# A nanobody against a bacterial putative C-factor

A helix-borne phenylalanine is the landmark of this site on a bacterial putative C-factor, with aliphatic side chains around it and a β-strand alongside. All structures and outcomes here come from prediction, and none from experiment.

Target sequence: MQSLEEENVFTQFLINALGPLKIVKAFLPSLNTNAKLVFLTSKMGSVGDNNSGAYYGYRASKAALNAIAVSLARDLSPKGISVGIFHPGMVATQMTGGQGIPTIESARGLIERIESLNLNNSGKFFHQNGEELPW

Starting nanobody (VHH): QVQLQESGGGLVQAGGSLRLSCAASGSLSGSAAMGWYRQAPGKQRELVAVISEALLLYADSVKGRFTISRDNAKNTVYLQMDSLRPEDTAVYYCNAIDFGGEPEEYWGQGTQVTVSS

Computed backbone of the complex, before any changes:
Amino acid sequence: MQSLEEENVFTQFLINALGPLKIVKAFLPSLNTNAKLVFLTSKMGSVGDNNSGAYYGYRASKAALNAIAVSLARDLSPKGISVGIFHPGMVATQMTGGQGIPTIESARGLIERIESLNLNNSGKFFHQNGEELPW
Amino acid sequence: QVQLQESGGGLVQAGGSLRLSCAASGSLSGSAAMGWYRQAPGKQRELVAVISEALLLYADSVKGRFTISRDNAKNTVYLQMDSLRPEDTAVYYCNAIDFGGEPEEYWGQGTQVTVSS
């Protein structure tokens, strides 16, 4: 159990944290001023909101993504690049057993967050519905 | 080996819309990114948009008018292009980079988008 759980945690960090950083590194030379960079994170990565525990790897990997995104927001601000850190909501999927909001509602909320994203709100943690979330 | 197939290009009037599709054959890891570049006649190839599991990226020139999305079940990425202008006329190339190991980059053959005034 321990070795299988540890391998899953490692994989979650590779996919959810290191992967996005590698993608940014690869595409950064192609970015023009005023581009928008958006990270699709999760409320489950909020340490301040964690009342239920569990999900060690997933929570940790999304918290790491949040930290990476905030650093990028600071480092890329001089280039005019704004960074969005958005939770898409709990989306009703097979993974959630149908619990949550419709995918169209999440998509519309994300579009609104991307449209309103600018240097003044860069690096802040938002729900797709516009609510600012705790770290 | 991954191959990328674009579709959906064509001729459209200014102010119109097109939806480009890029289907990937083969396996891309969860760390892969797919996206779109474009190259207008006599211009350098420029990045348009990128999507992955955890990241969206839009170039300044297209933000507010173009939307990238994906269908993981079909291994397909879409570019919805609204409010098209003659300056959007270009060959649009699908691109993928897989970061599951050493980075592997893939390109489609391109699809022509022509916006007439």

Numbering is sequential along each chain and follows no antibody scheme. At the start, binder Tyr37, Leu47, Val50 and Ile97 surround the landmark, target Phe27. In the binder's CDR2, residues 54, 56 and 58 form backbone hydrogen bonds with Leu40, Val38 and Lys36 of the target strand. Each round edits the best binder so far, the incumbent, and is compared with it.

## CDR1 and the CDR2 strand

Q: What does Gly30Ala/Ala33Lys/Leu56Ile do?

A: It is strongly disfavored by the calculation, and no reliable complex emerges. In the incumbent, Gly30 grazes target Ile15, Ala33 rests on target Ile23, and Leu56 covers target Val38 and Leu40. Lysine may be too long and charged for its nonpolar spot, but the edits cannot be separated.

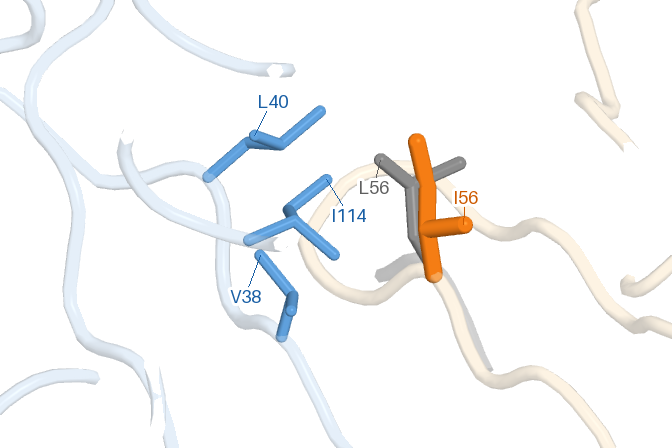
Leu56Ile is laid onto the earlier pose, with the old side chain gray, the new one orange, and target Val38, Leu40 and Ile114 blue. Throughout, dashed lines are the polar contacts of just the one model drawn; the text follows the consensus of the predictions, so the two can differ.

Q: How does Ser31Tyr/Leu56Tyr fare?

A: It is predicted to impair binding. Tyr31 settles against target Leu14 and Ile15, which serine only brushes. Tyr56 keeps its backbone bond to target Val38 but stops packing against it, a loss that may outweigh the gain.

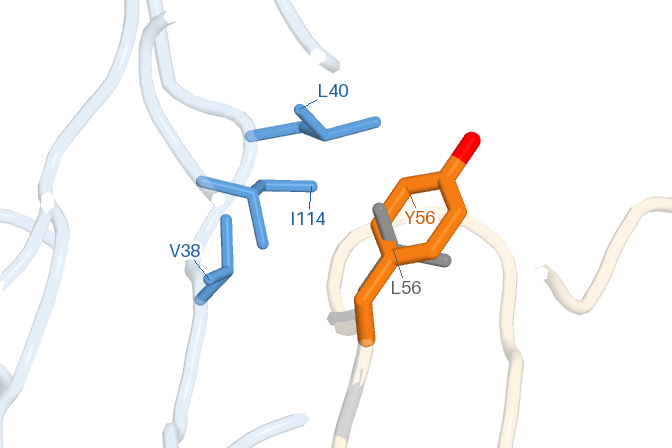
Leu56Tyr is shown with target Val38, Leu40 and Ile114.

Q: What about Leu55Ile?

A: The modelled interface improves, making this the incumbent. Residue 55 keeps target Leu37 and Phe39 and trades Ile23 for Pro20. Binder Ala33 and Ala54 also gain contact with target Phe27 and Pro20, respectively. A nonpolar side chain branching near the backbone seems to sit better between helix and strand.

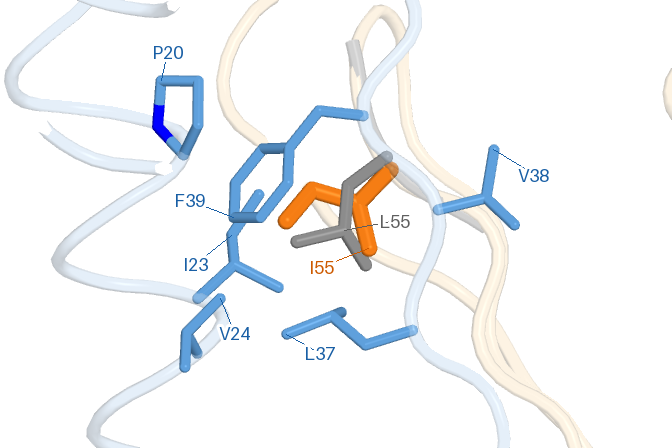
Leu55Ile is shown among target Pro20, Ile23, Leu37 and Phe39.

Q: What follows from Ser52Gln/Ile55Val/Leu57Phe?

A: The set is predicted to be severely deleterious, and the binder cannot be placed with confidence. In the incumbent, Ser52 skims target Ile23, while Ile55 and Leu57 share target Leu37. Enlarging residues 52 and 57 may crowd the interface, though no single edit can be blamed.

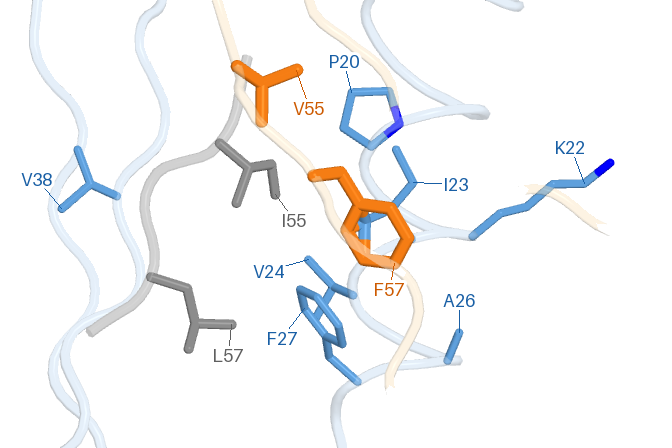
Ile55Val and Leu57Phe appear with target Pro20, Ile23 and Phe27.

Q: And Ile55Thr alone?

A: The modelled interface deteriorates sharply. Threonine meets target Ile23 but gives up Pro20, Leu37 and Phe39, and the recently gained contacts of binder Ala33 and Ala54 vanish, though others form elsewhere. Threonine is also β-branched, so its polar hydroxyl is the likely problem in this hydrophobic pocket.

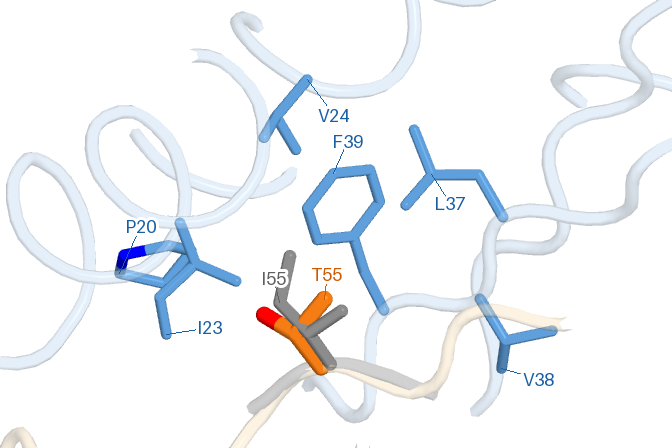
Ile55Thr is shown among target Pro20, Ile23, Leu37 and Phe39.

Q: How does Ala54Met/Leu57Arg compare?

A: The calculation heavily disfavors it and finds no dependable pose. Ala54 lies against target Pro20, and Leu57 against target Leu31 and Leu37. Burying arginine's charge between those leucines is plausibly costly, although methionine may contribute.

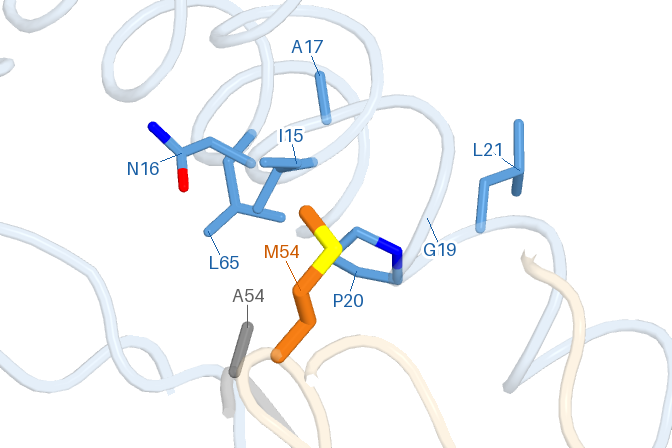
Ala54Met is laid onto the earlier pose near target Ile15, Asn16 and Pro20.

Q: What does Ala54Thr/Leu57Ile do at the same positions?

A: It is predicted to improve binding, and both edits join Ile55 in the incumbent. Thr54 preserves the contact with target Pro20 and the backbone bond to target Leu40. Ile57 holds target Leu31 and Leu37 and also reaches Phe27. That added packing may explain the gain, but neither edit is tested alone.

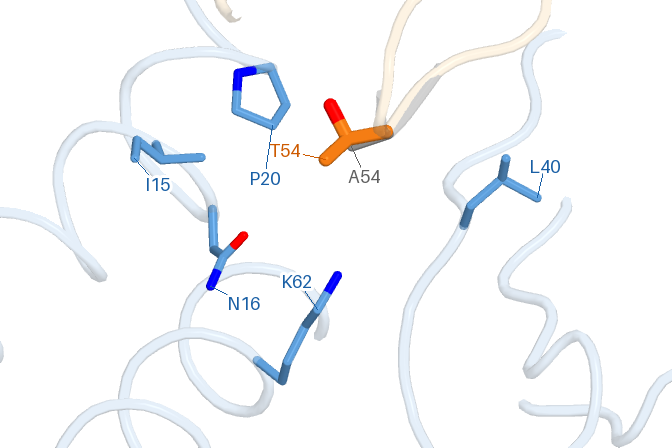
Ala54Thr is shown with target Asn16, Pro20 and Leu40.

## Along the target helix

Q: What is the effect of Ser31Phe?

A: It is predicted to be neutral and is not kept. Serine scarcely reaches target Ile23, whereas the ring lies on target Leu14 and Ile15. Binder Ala33 loses target Phe27, perhaps cancelling the benefit.

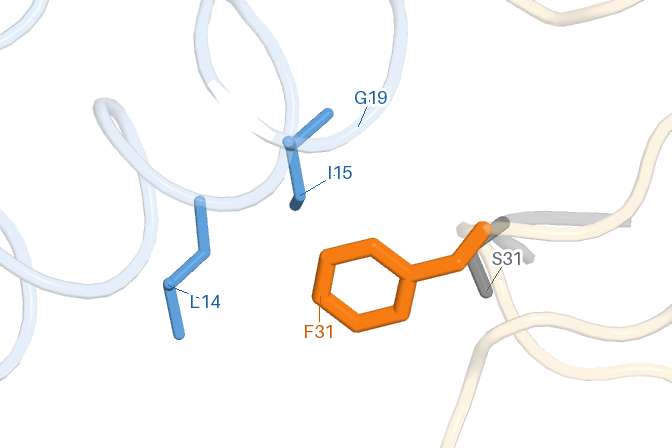
Ser31Phe is shown beside target Leu14, Ile15 and Gly19.

Q: How does Ser52His fare?

A: It is disfavored by the calculation. Histidine presses on target Ile23, which serine only skims, but binder Ile55 loses target Pro20. The ring may be nudging CDR2 out of its seat.

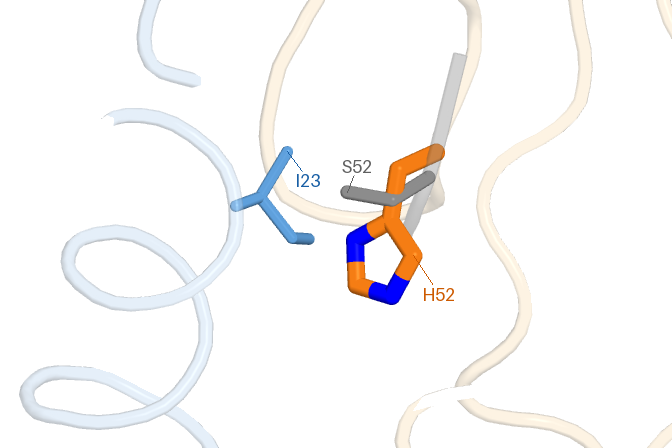
Ser52His is shown next to target Ile23.

Q: What happens with Ile55Glu?

A: It is predicted to impair binding greatly, leaving no credible pose. Isoleucine nestles among target Pro20, Ile23, Leu37 and Phe39. A carboxylate there would presumably shed its water without finding a polar partner.

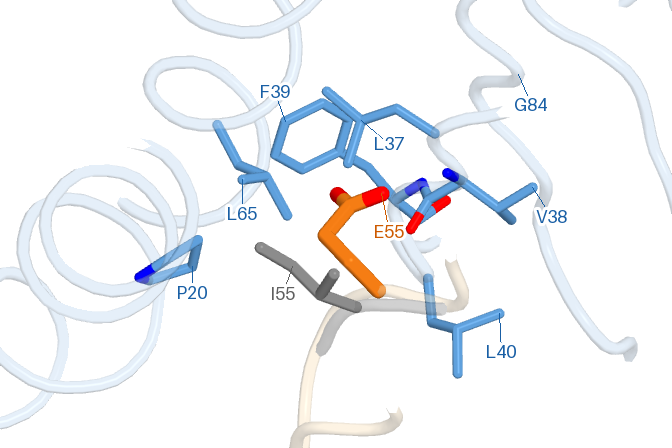
Ile55Glu is laid onto the earlier pose among target Pro20, Leu37 and Phe39.

Q: And with Ala33Gln/Asn95Ser?

A: The pair is strongly disfavored by the calculation, and the binder's placement becomes uncertain. Ala33 fits against target Ile23 and Phe27, while Asn95 just brushes that ring. Like lysine earlier, glutamine may be too large and polar for position 33, but both come with other edits.

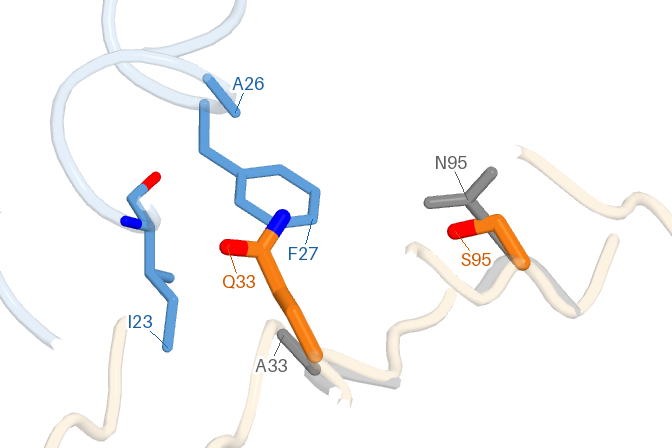
Ala33Gln/Asn95Ser is laid onto the earlier pose by target Ile23, Ala26 and Phe27.

Q: What does Thr54Trp/Ile57Val change?

A: The modelled interface deteriorates. Tryptophan retains threonine's contacts, adds target Ile15 and Ile23, and hydrogen-bonds to target Asn16. The shorter Val57, however, loses target Phe27 and only grazes Leu31 and Leu37. The loosening at 57 may cost more than the new contacts repay.

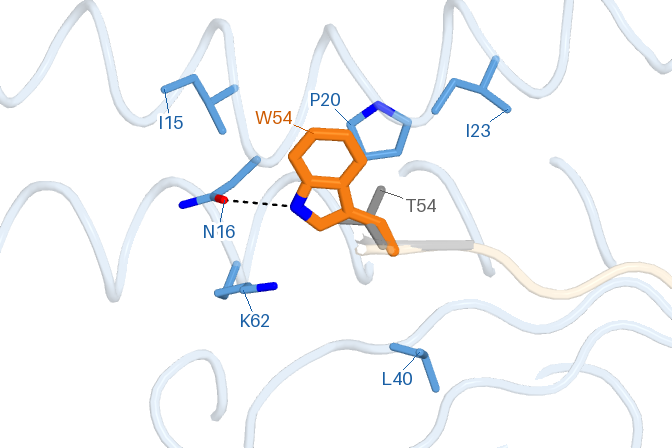
Thr54Trp is shown with target Ile15, Asn16, Pro20 and Ile23.

Q: What about Ile97Leu in CDR3?

A: It is predicted to be deleterious. Either isomer rests on target Phe27, but with leucine, binder Phe99 loses target Ala26. The shape of residue 97 may therefore help position the rest of the loop.

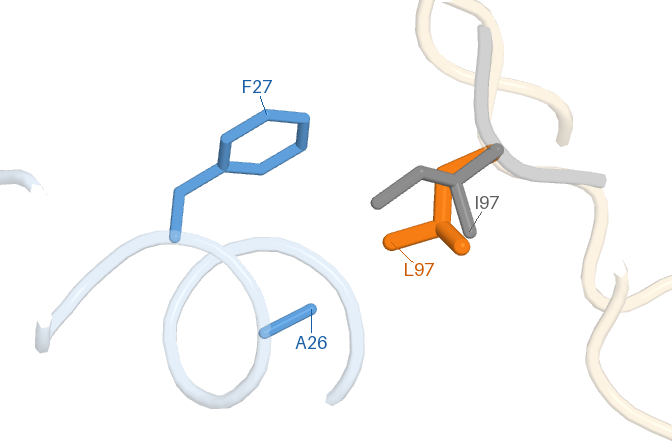
Ile97Leu is shown against target Ala26 and Phe27.

## CDR2, the target strand and the adjoining loop

Q: How does Glu53Val compare?

A: The modelled interface is about as good as before, and the incumbent stays. Both side chains remain at the fringe, near target Leu40, with valine also grazing target Ile15. Binder Ala33 loses target Phe27, and binder Tyr37 its hydrogen bond to target Ser30, at no evident net cost.

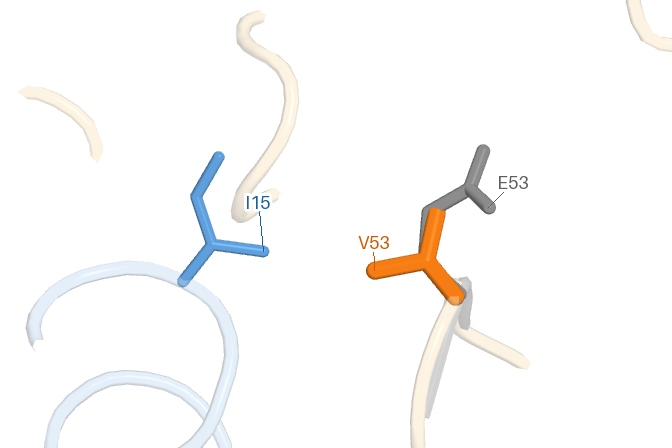
Glu53Val is shown near target Ile15.

Q: What comes of Ile55Val/Ala59Asn/Gly100Arg?

A: It is favored by the calculation, and all three edits are carried forward. Val55 gives up target Leu37 but keeps Pro20, Ile23 and Phe39. Where Ala59 hardly meets target Ala35, Asn59 hydrogen-bonds to the backbone of target Ser30 and Asn32, although binder Tyr37 loses its bond to that serine. Arg100, like glycine, makes no lasting contact. The asparagine's bonds are a plausible source of the gain, but no round isolates them.

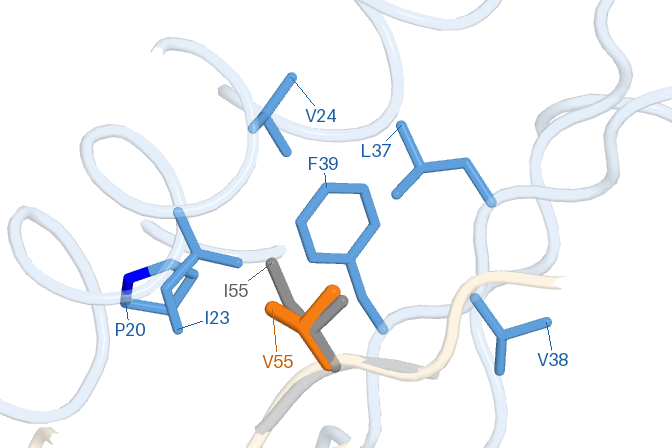
Ile55Val is shown among target Pro20, Ile23, Leu37 and Phe39.

Q: What does Glu53Asp/Ile57Tyr/Asn59Lys do?

A: It is predicted to be highly deleterious. Asp53 stays peripheral. Tyr57 leaves target Phe27, reaching Leu31 and Ala35 and hydrogen-bonding to Asn32 in the target loop. Lys59 leans on target Asn32 without asparagine's bonds to the backbone. The losses at 57 and 59 probably outweigh the new contacts.

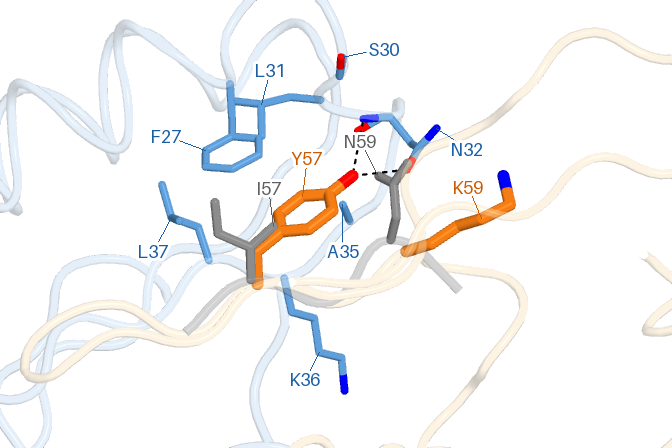
Ile57Tyr and Asn59Lys appear with target Phe27, Ser30, Leu31 and Asn32.

Q: How does Val50Trp/Tyr58Thr fare?

A: The modelled interface deteriorates badly. Trp50 still meets target Phe27, but binder Ala33, Leu47 and Thr54 lose target Ile23, Phe27 and Pro20, respectively. Thr58 keeps the backbone bond to target Lys36 but no longer reaches target Ile114. Crowding at 50 and lost packing at 58 could both contribute, despite new hydrogen bonds elsewhere.

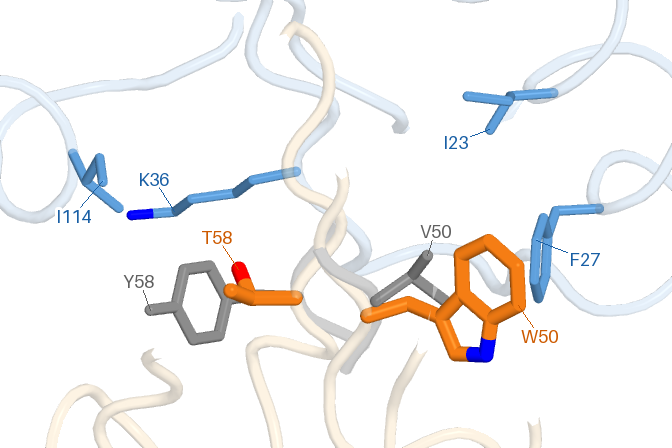
Val50Trp/Tyr58Thr is shown with target Ile23, Phe27, Lys36 and Ile114.

## The whole interface

The best design is the incumbent produced by Ile55Val/Ala59Asn/Gly100Arg. Relative to the start, it carries Ala54Thr/Leu55Val/Leu57Ile/Ala59Asn/Gly100Arg and is strongly favored by the calculation, with a confidently predicted interface.

Final nanobody: QVQLQESGGGLVQAGGSLRLSCAASGSLSGSAAMGWYRQAPGKQRELVAVISETVLIYNDSVKGRFTISRDNAKNTVYLQMDSLRPEDTAVYYCNAIDFRGEPEEYWGQGTQVTVSS

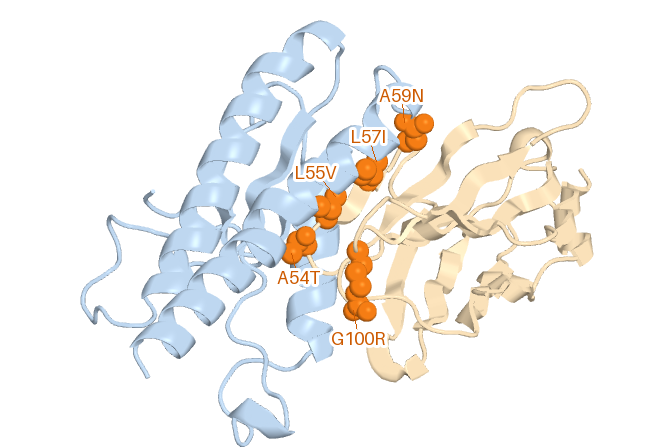
The final complex has the target in pale blue and the binder in pale orange, with side chains that differ from the start as orange spheres.

The predictions favor a binder whose residues 54, 56 and 58 pair with the backbone of the target strand, with Leu56 covering target Val38 and Tyr58 reaching target Ile114. Toward the helix, they favor compact, β-branched side chains: isoleucine or valine at 55, and threonine at 54 together with isoleucine at 57. The preferred design surrounds target Phe27 with binder Tyr37, Leu47, Val50, Ile57 and Ile97, and lays binder Ala33 and Phe99 against target Ile23. At binder position 59, asparagine suits the nearby target backbone.

The calculation disfavors polarity or charge at binder position 55, histidine at 52 and leucine at 97. Less certainly, since the edits come in groups, it disfavors long polar residues at 33, bulk at 50, and aromatic, charged or shorter residues at 57. Added hydrophobic surface at 31 or 53 brings no predicted gain, so preserving the central packing appears to matter more than extending the rim.